# A nanobody against a YopX domain protein from Kurthia

A tyrosine stood out on one strand of this target, ringed by aromatic and arginine side chains from the framework of the starting nanobody. The target was a YopX protein domain-containing protein from Kurthia, possibly just one domain of it. Every structure and every claim about binding here came from computation, with nothing measured.

Target sequence: MGNYRTGDKVVIRKDLIIDKWYDGLVWCKWKEHLKHLDYAVIVDVYGDGIYMIENGWVISELMIHQDK

Starting nanobody: EVQLVESGGGLVQPGGSLRLSCAASGVTSSDSSMGWFRQAPGKGREFVATHGLRGGGSRTNYADSVKGRFTISRDNAGNSVYLQMNSLRAEDTAVYYCLFESYSDDVPPGQANYWGQGTQVTVSS

Co-folded model of the target and the binder:
């Protein structure tokens, strides 16, 4: 299941915890700067809530802020 | 400088099995996510499975289409990832790519993600 498409602008959750897993991916310190972006752009959609954003990072839908 | 060597692809009949391997070299720590993605002719690259390893803990994730048939695993050193593919179907035919994402504190941020060159899996009668 995946809610996003190539070109979508998404906001990274601010409450992600360093070294915690989200869909088998670790939120590591190298990704912390993503929390401070106004948005990240989806550049590839891999299905099952797995995406690539600009600058090559692979993320899970669980890392994306859901409105309300 | 991380280098990925993939192997284990081939031709197999429906219902058969294959085991893919991906070895990462040039790494200084096993803390990483390694995973498998695949691309069939004329289609986009799709997620298959990931294995995250950090601080002695691990987690796996699978695409719905492969759950129950594929198993991802990691060697004890954490530098190699394997995909055991059972009950193969024609729909599994694709080039399978290994992805490596480093969680190591020693890897510069701009060099954290690497893709392999791919290994062909063909499921055909």
């Amino acid at each position: 299941m995946g809610n996003y498409r190539t070109g979508d602008k998404v906001v990274i959750r601010k409450d992600l915890i360093i070294d915690k897993w989200y869909d088998g991916l670790v939120w590591c310190k190298w990704k912390e700067h993503l929390k401070h972006l106004d948005y990240a752009v989806i550049v590839d959609v891999y299905g099952d809530g797995i995406y690539m954003i600009e600058n090559g990072w692979v993320i899970s839908e669980l890392m994306i802020h859901q409105d309300k | 400088e991380v280098q990925l060597v993939e192997s284990g692809g081939g031709l197999v009949q429906p219902g058969g099995s294959l085991r893919l391997s991906c070895a990462a070299s040039g790494v200084t720590s096993s803390d990483s996510s390694m995973g498998w993605f695949r691309q069939a002719p004329g289609k986009g690259r799709e997620f298959v499975a990931t294995h995250g390893l950090r601080g002695g803990g691990s987690r796996t994730n699978y695409a719905d289409s492969v759950k129950g048939r594929f198993t991802i695993s990691r060697d004890n050193a954490g530098n190699s990832v394997y995909l055991q593919m059972n009950s193969l179907r024609a729909e599994d035919t694709a080039v399978y790519y290994c992805l490596f994402e480093s969680y190591s504190d020693d890897v510069p941020p701009g060099q954290a993600n690497y893709w392999g060159q791919g290994t062909q899996v063909t499921v055909s009668s």

Numbering ran sequentially along each chain, without an antibody scheme. That tyrosine was the target's Tyr46, and the nanobody's CDR loops reached toward the target's Trp21, Trp30 and Trp57. All substitutions were in the nanobody, and each mutant was compared with its parent, the best design up to then.

## 1. Gly57 to Asp and Asn113 to His

Gly57 in CDR2 grazed the target's Trp21, while Asn113 in CDR3 hydrogen-bonded to the backbone of target Gly56. Changing them to Asp and His was predicted to be harmless but no improvement, so the parent stayed. Asp57 hydrogen-bonded to Trp21, and His113 kept the backbone bond while packing on target Gly56 and Trp57. The lost salt bridge between nanobody Asp105 and target Lys29 may have offset these gains.

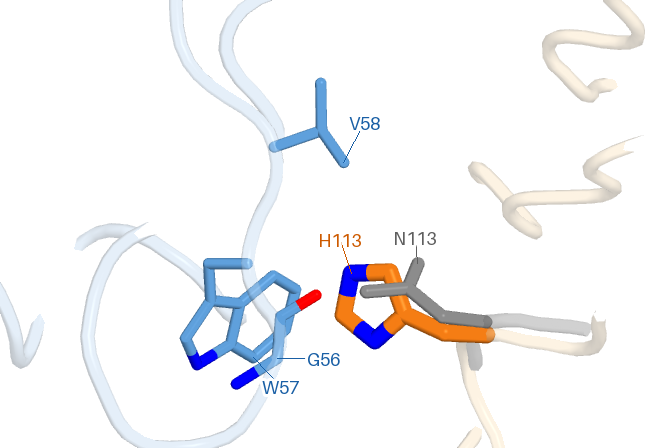
Asn113 to His near target Gly56, Trp57 and Val58, with the old side chain gray, the new one orange and target residues blue. Here and below, any dashes link polar atoms that lie close in one sampled model; the discussion ignores those that don't recur across predictions.

## 2. Ser33 to Asp and Arg54 to Val

In CDR1, Ser33 brushed the target's Gly24 and Leu25. Arg54 in CDR2 lay against target Trp21 and Asp19, forming a salt bridge with the latter. The pair was expected to help greatly, and this mutant became the parent.

Asp33 packed on target Leu25 and Val26 and hydrogen-bonded to the Val26 backbone. Val54 gave up the salt bridge but added packing on Val26. Nanobody Thr50 and Gly52 gained hydrogen bonds to the backbone of target Asp23 and Gly24, respectively, although Tyr103 lost its bond to Val26. CDR2 probably seated more closely, but neither substitution could be credited alone.

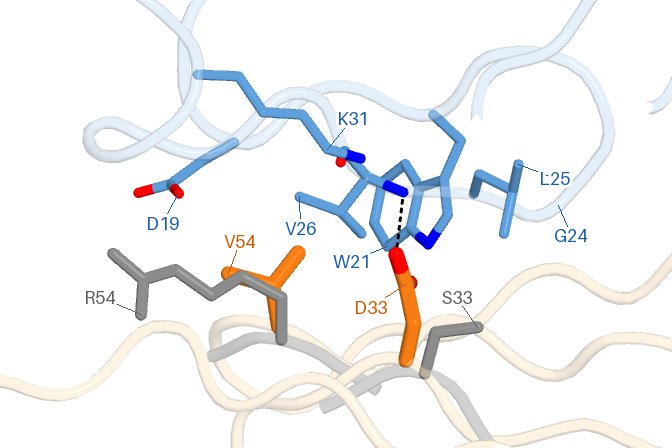
Ser33 to Asp and Arg54 to Val, with target Asp19, Trp21, Leu25 and Val26.

## 3. Ala112 to Asn

Ala112 in CDR3 rested on the target's Gly56 and Trp57. Asparagine here was predicted to be very harmful. It touched only Trp57, and nanobody Thr50 lost its bond to target Asp23. A larger, polar group perhaps fitted this snug spot poorly and shifted the binder.

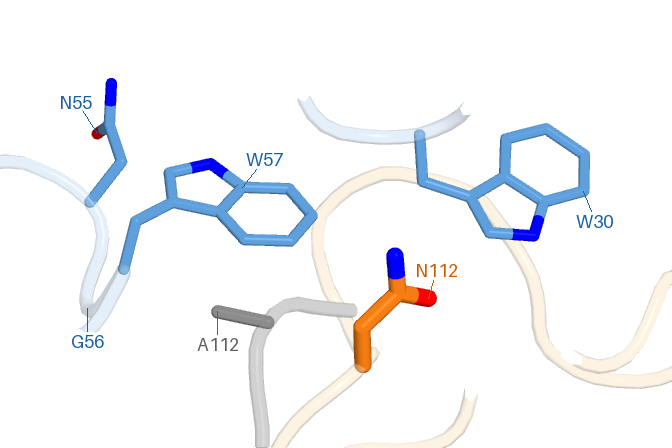
Ala112 to Asn beside target Gly56 and Trp57.

## 4. His51 to Phe

His51 in CDR2 had only a glancing contact with target Gly24. Even so, phenylalanine was expected to hurt badly, and no reliable binding pose emerged. So faint a contact could not explain this, though the histidine may have supported the loop's shape.

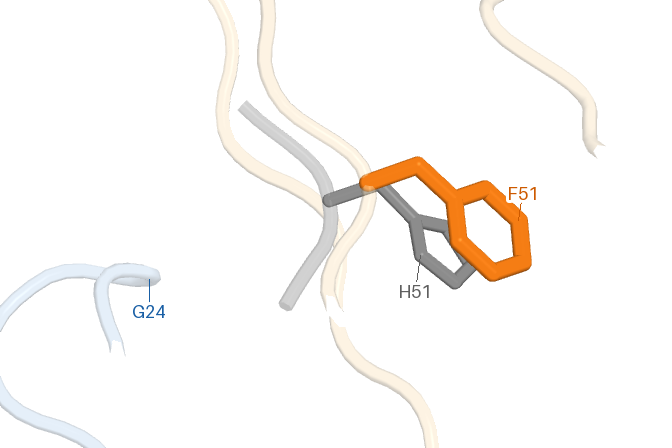
His51 to Phe near target Gly24.

## 5. Gly57 to Leu and Tyr103 to His

Gly57 still skimmed target Trp21. Tyr103 in CDR3 packed on target Val26 and Cys28, and its backbone hydrogen-bonded to Trp30. Leucine and histidine together were predicted to be severely harmful, leaving the complex without a dependable arrangement. Either substitution could have been responsible.

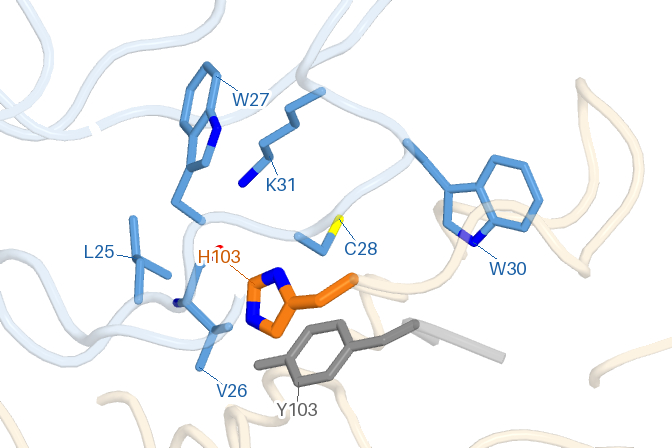
Tyr103 to His, laid onto the parent's pose, with target Val26, Cys28 and Trp30.

## 6. Gly52 to Ser

Gly52 in CDR2 used its backbone to hydrogen-bond with target Trp21 and with the backbone of Gly24. Even serine's small side chain was expected to hurt greatly. The mutant found no convincing pose, suggesting that this close approach needed glycine's small size or its backbone freedom.

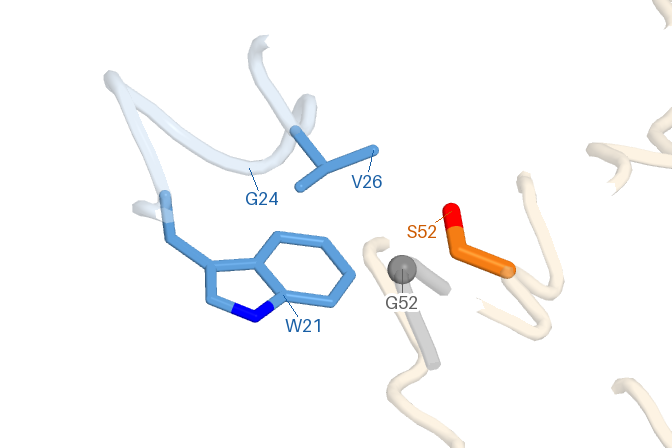
Gly52 to Ser among target Trp21, Gly24 and Val26.

## 7. Leu53 to Ile and Ser58 to Asn

Both CDR2 residues lightly touched target Trp21, and Leu53 also brushed Val26. The double mutant was predicted to be harmful and was dropped. Both new side chains still only grazed Trp21, so the contacts offered little explanation.

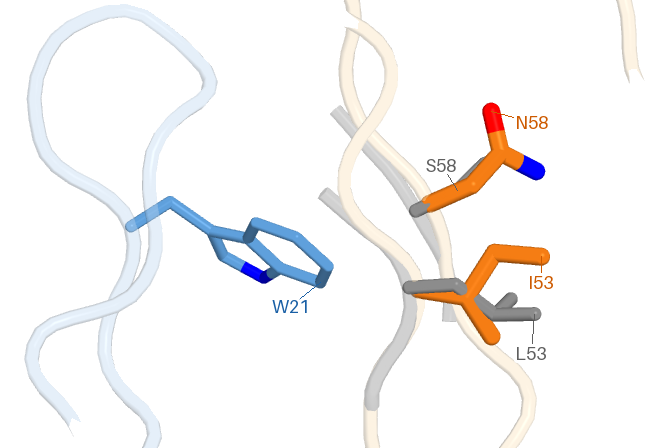
Leu53 to Ile and Ser58 to Asn near target Trp21.

## 8. Tyr103 to Asn and Asn113 to Leu

Tyr103 lay on target Val26 and Cys28 with a backbone bond to Trp30, and Asn113 bonded to the backbone of target Gly56. This combination was expected to hurt considerably.

Asn103 kept the packing without the Trp30 bond. Leu113 packed on target Val58, but its hydrocarbon side chain could not bond to Gly56. Nanobody Thr50 also lost its bond to target Asp23, and Asp105 its packing on Trp30. This mutant alone could not apportion the damage.

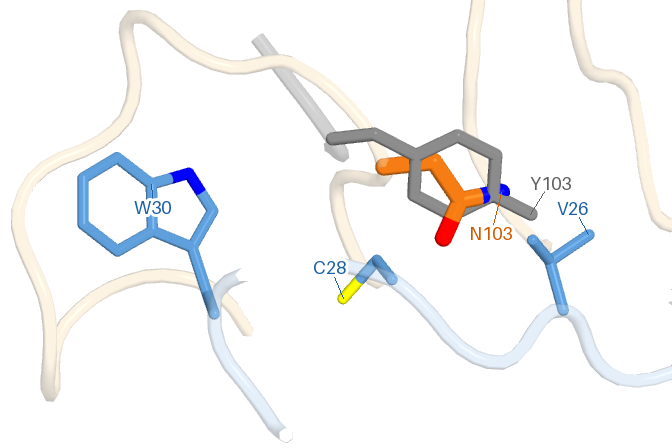
Tyr103 to Asn with target Val26, Cys28 and Trp30.

## 9. Glu101 to Tyr and Asp105 to Phe

These CDR3 acids formed salt bridges, Glu101 with target Lys31 and Asp105 with Lys29, and packed on target Trp57 and Trp30, respectively. Making both aromatic was predicted to be very harmful, and no trustworthy complex resulted. Removing both charges while adding bulk probably suited this lysine-bearing helix poorly.

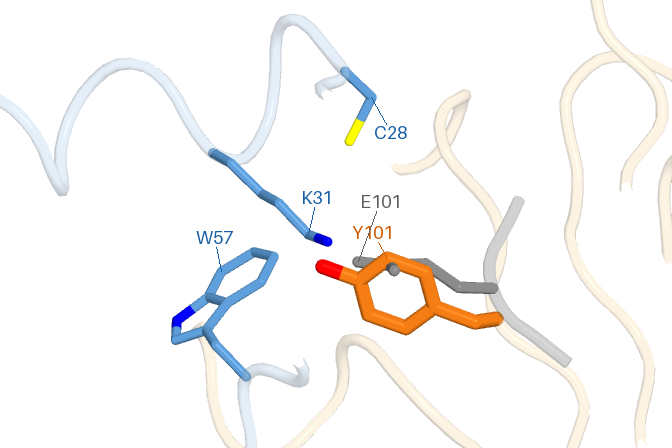
Glu101 to Tyr near target Cys28, Lys31 and Trp57.

## 10. Ser58 to Tyr

Ser58 sat at the fringe of the interface, just reaching target Trp21. Tyrosine was expected to help, and it was carried forward. Its ring had equally faint contact with Trp21, so the contacts did not account for the gain.

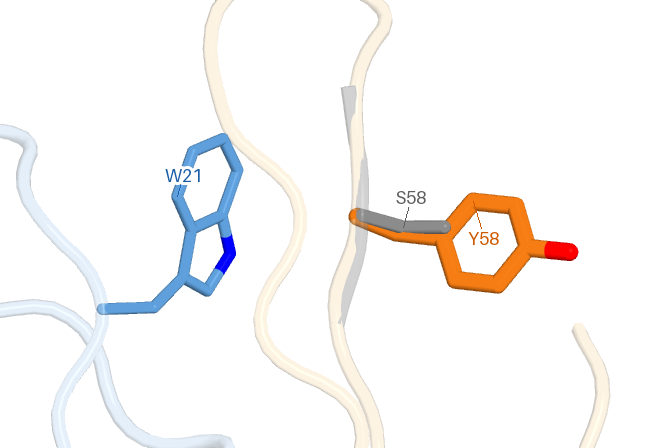
Ser58 to Tyr beside target Trp21.

## 11. Gly52 to Arg

In the new parent, Gly52 still made its backbone bonds to target Trp21 and Gly24. The prediction for arginine was strongly harmful, with no credible pose. Where serine had apparently not fitted, a long, charged side chain presumably could not either.

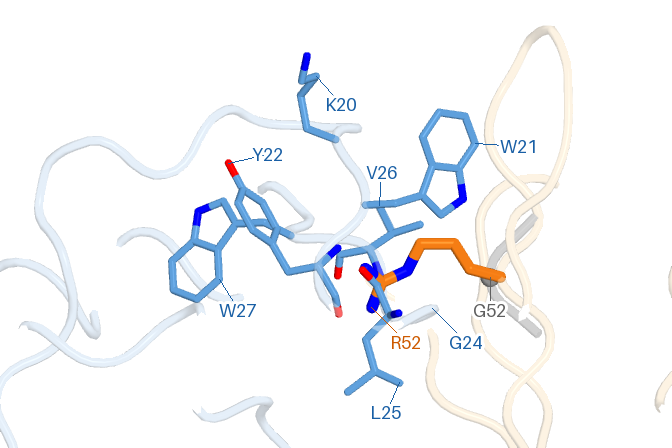
Gly52 to Arg, laid onto the parent's pose, with target Trp21, Gly24 and Val26.

## 12. Thr50 to Ser and Arg59 to Tyr

In CDR2, Thr50 bonded to the backbone of target Asp23 and packed on Gly24 and Leu25, while Arg59 lay against Trp21. Together the substitutions were expected to hurt badly, and the pose became uncertain. Losing threonine's methyl group, introducing a rigid ring, or both could have unsettled the loop.

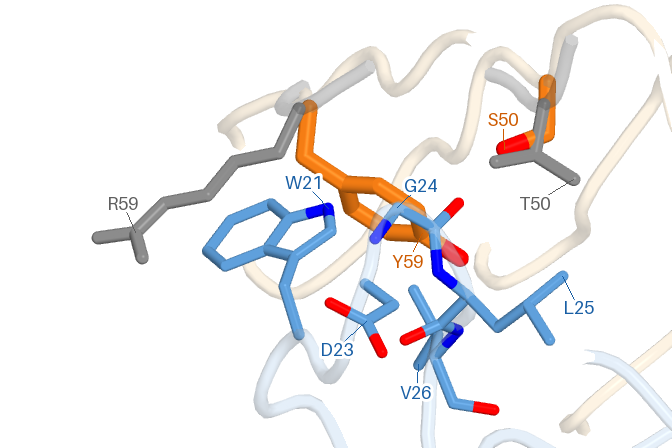
Thr50 to Ser and Arg59 to Tyr, laid onto the parent's pose, with target Trp21, Asp23, Gly24 and Leu25.

## 13. Arg59 to Lys and Pro109 to Thr

Arg59 packed on target Trp21, and Pro109 in CDR3 on target Trp30. This pair was predicted to be harmless, without displacing the parent. Lys59 kept the Trp21 contact, as another long, positive side chain might. Thr109 made no lasting contact, hinting that the proline's packing was dispensable.

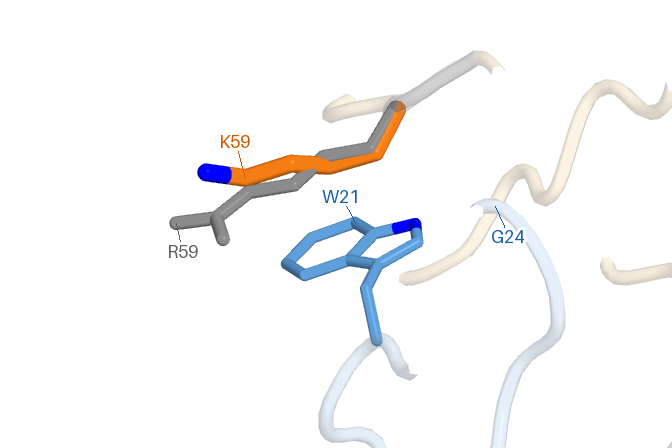
Arg59 to Lys near target Trp21 and Gly24.

## 14. Gly52 to Tyr

Gly52, with its backbone bonds to target Trp21 and Gly24, was next given an aromatic ring. Tyrosine was expected to hurt severely and yielded no reliable pose. Small, charged and aromatic replacements had now fared alike, implying that any side chain was a problem here.

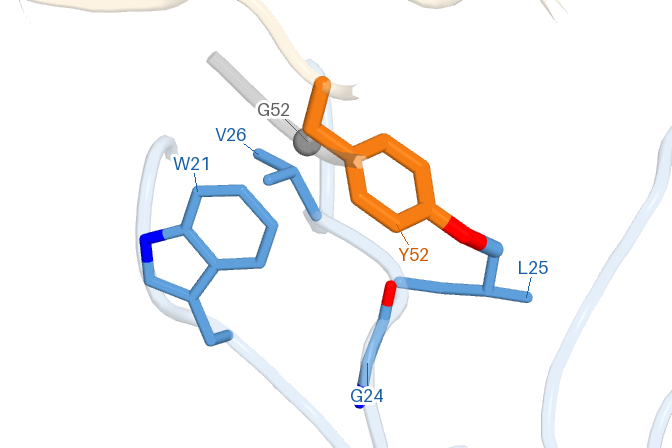
Gly52 to Tyr among target Trp21, Gly24, Leu25 and Val26.

## 15. Tyr103 to Asn

Tyr103, on target Val26 and Cys28 and backbone-bonded to Trp30, was now changed alone. Asparagine was predicted to be helpful, and the mutant became the parent.

Asn103 kept the packing but not the Trp30 bond. Nanobody Glu101 gained packing and a hydrogen bond to the backbone at target Val58, and Pro108 settled on Trp30, although Asp105 lost its salt bridge to Lys29. The smaller residue may have let CDR3 reseat. This pointed to Leu113 as the likely problem in mutant 8, though that mutant also lacked Tyr58.

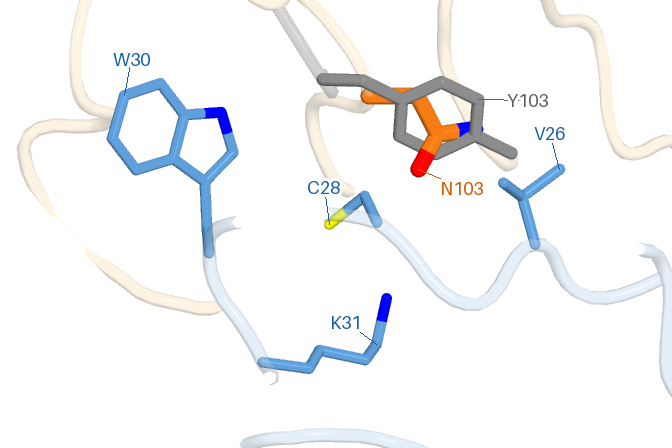
Tyr103 to Asn with target Val26, Cys28, Trp30 and Lys31.

## 16. Asp33 to Tyr

Asp33 packed on target Leu25 and Val26 and hydrogen-bonded to the Val26 backbone. Tyrosine was expected to hurt greatly, and no convincing complex formed in the model. The bulky ring probably could not reproduce the short carboxylate's bond.

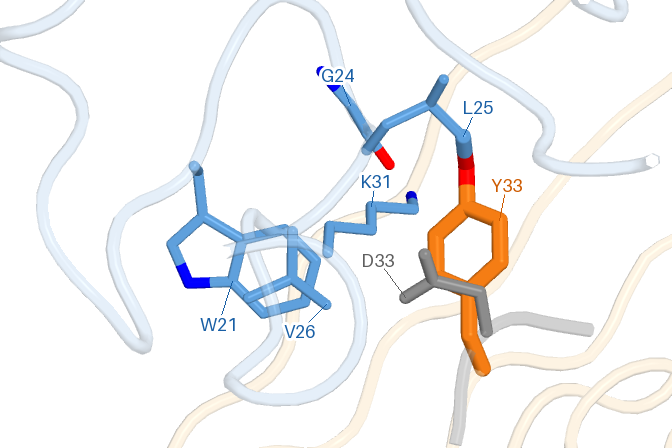
Asp33 to Tyr near target Gly24, Leu25 and Val26.

## What the predictions favored

The best design was mutant 15, carrying Ser33 to Asp, Arg54 to Val, Ser58 to Tyr and Tyr103 to Asn. It was predicted to be a large improvement on the start, with a confidently modelled interface.

Final nanobody: EVQLVESGGGLVQPGGSLRLSCAASGVTSSDSDMGWFRQAPGKGREFVATHGLVGGGYRTNYADSVKGRFTISRDNAGNSVYLQMNSLRAEDTAVYYCLFESNSDDVPPGQANYWGQGTQVTVSS

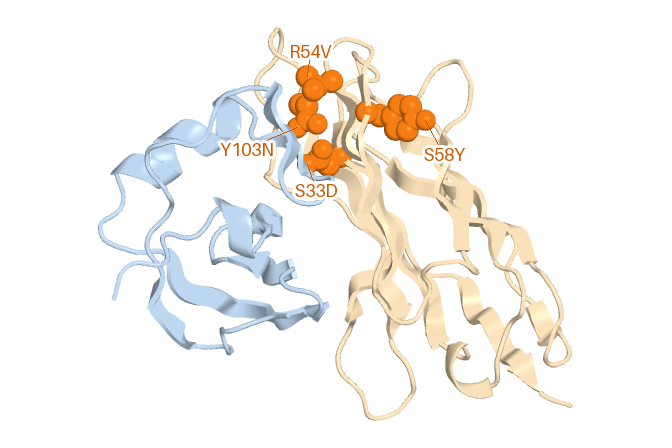
The final complex, with the target pale blue, the nanobody pale orange and side chains differing from the start as orange spheres.

The predictions favored close contact with the target's backbone from Asp23 to Val26, made by the nanobody's short, polar Asp33 and Thr50 and by a glycine at 52. Around target Trp21, they favored compact Val54, introduced together with Asp33, and a long, positive residue at 59. His51 and Tyr58 were preferred for unclear reasons.

In CDR3, the favored pattern was acidic Glu101 facing target Lys31, Asn103 on Val26 and Cys28, small Ala112 against Trp57, and a hydrogen-bonding residue at 113 for Gly56. Framework Phe37, Arg45, Phe47 and Trp115 enclosed target Tyr46 in both the starting and final designs, but were never varied.

The predictions argued against any side chain at nanobody position 52, tyrosine at 33, phenylalanine at 51, asparagine at 112, probably leucine at 113, and trading both Glu101 and Asp105 for aromatic rings.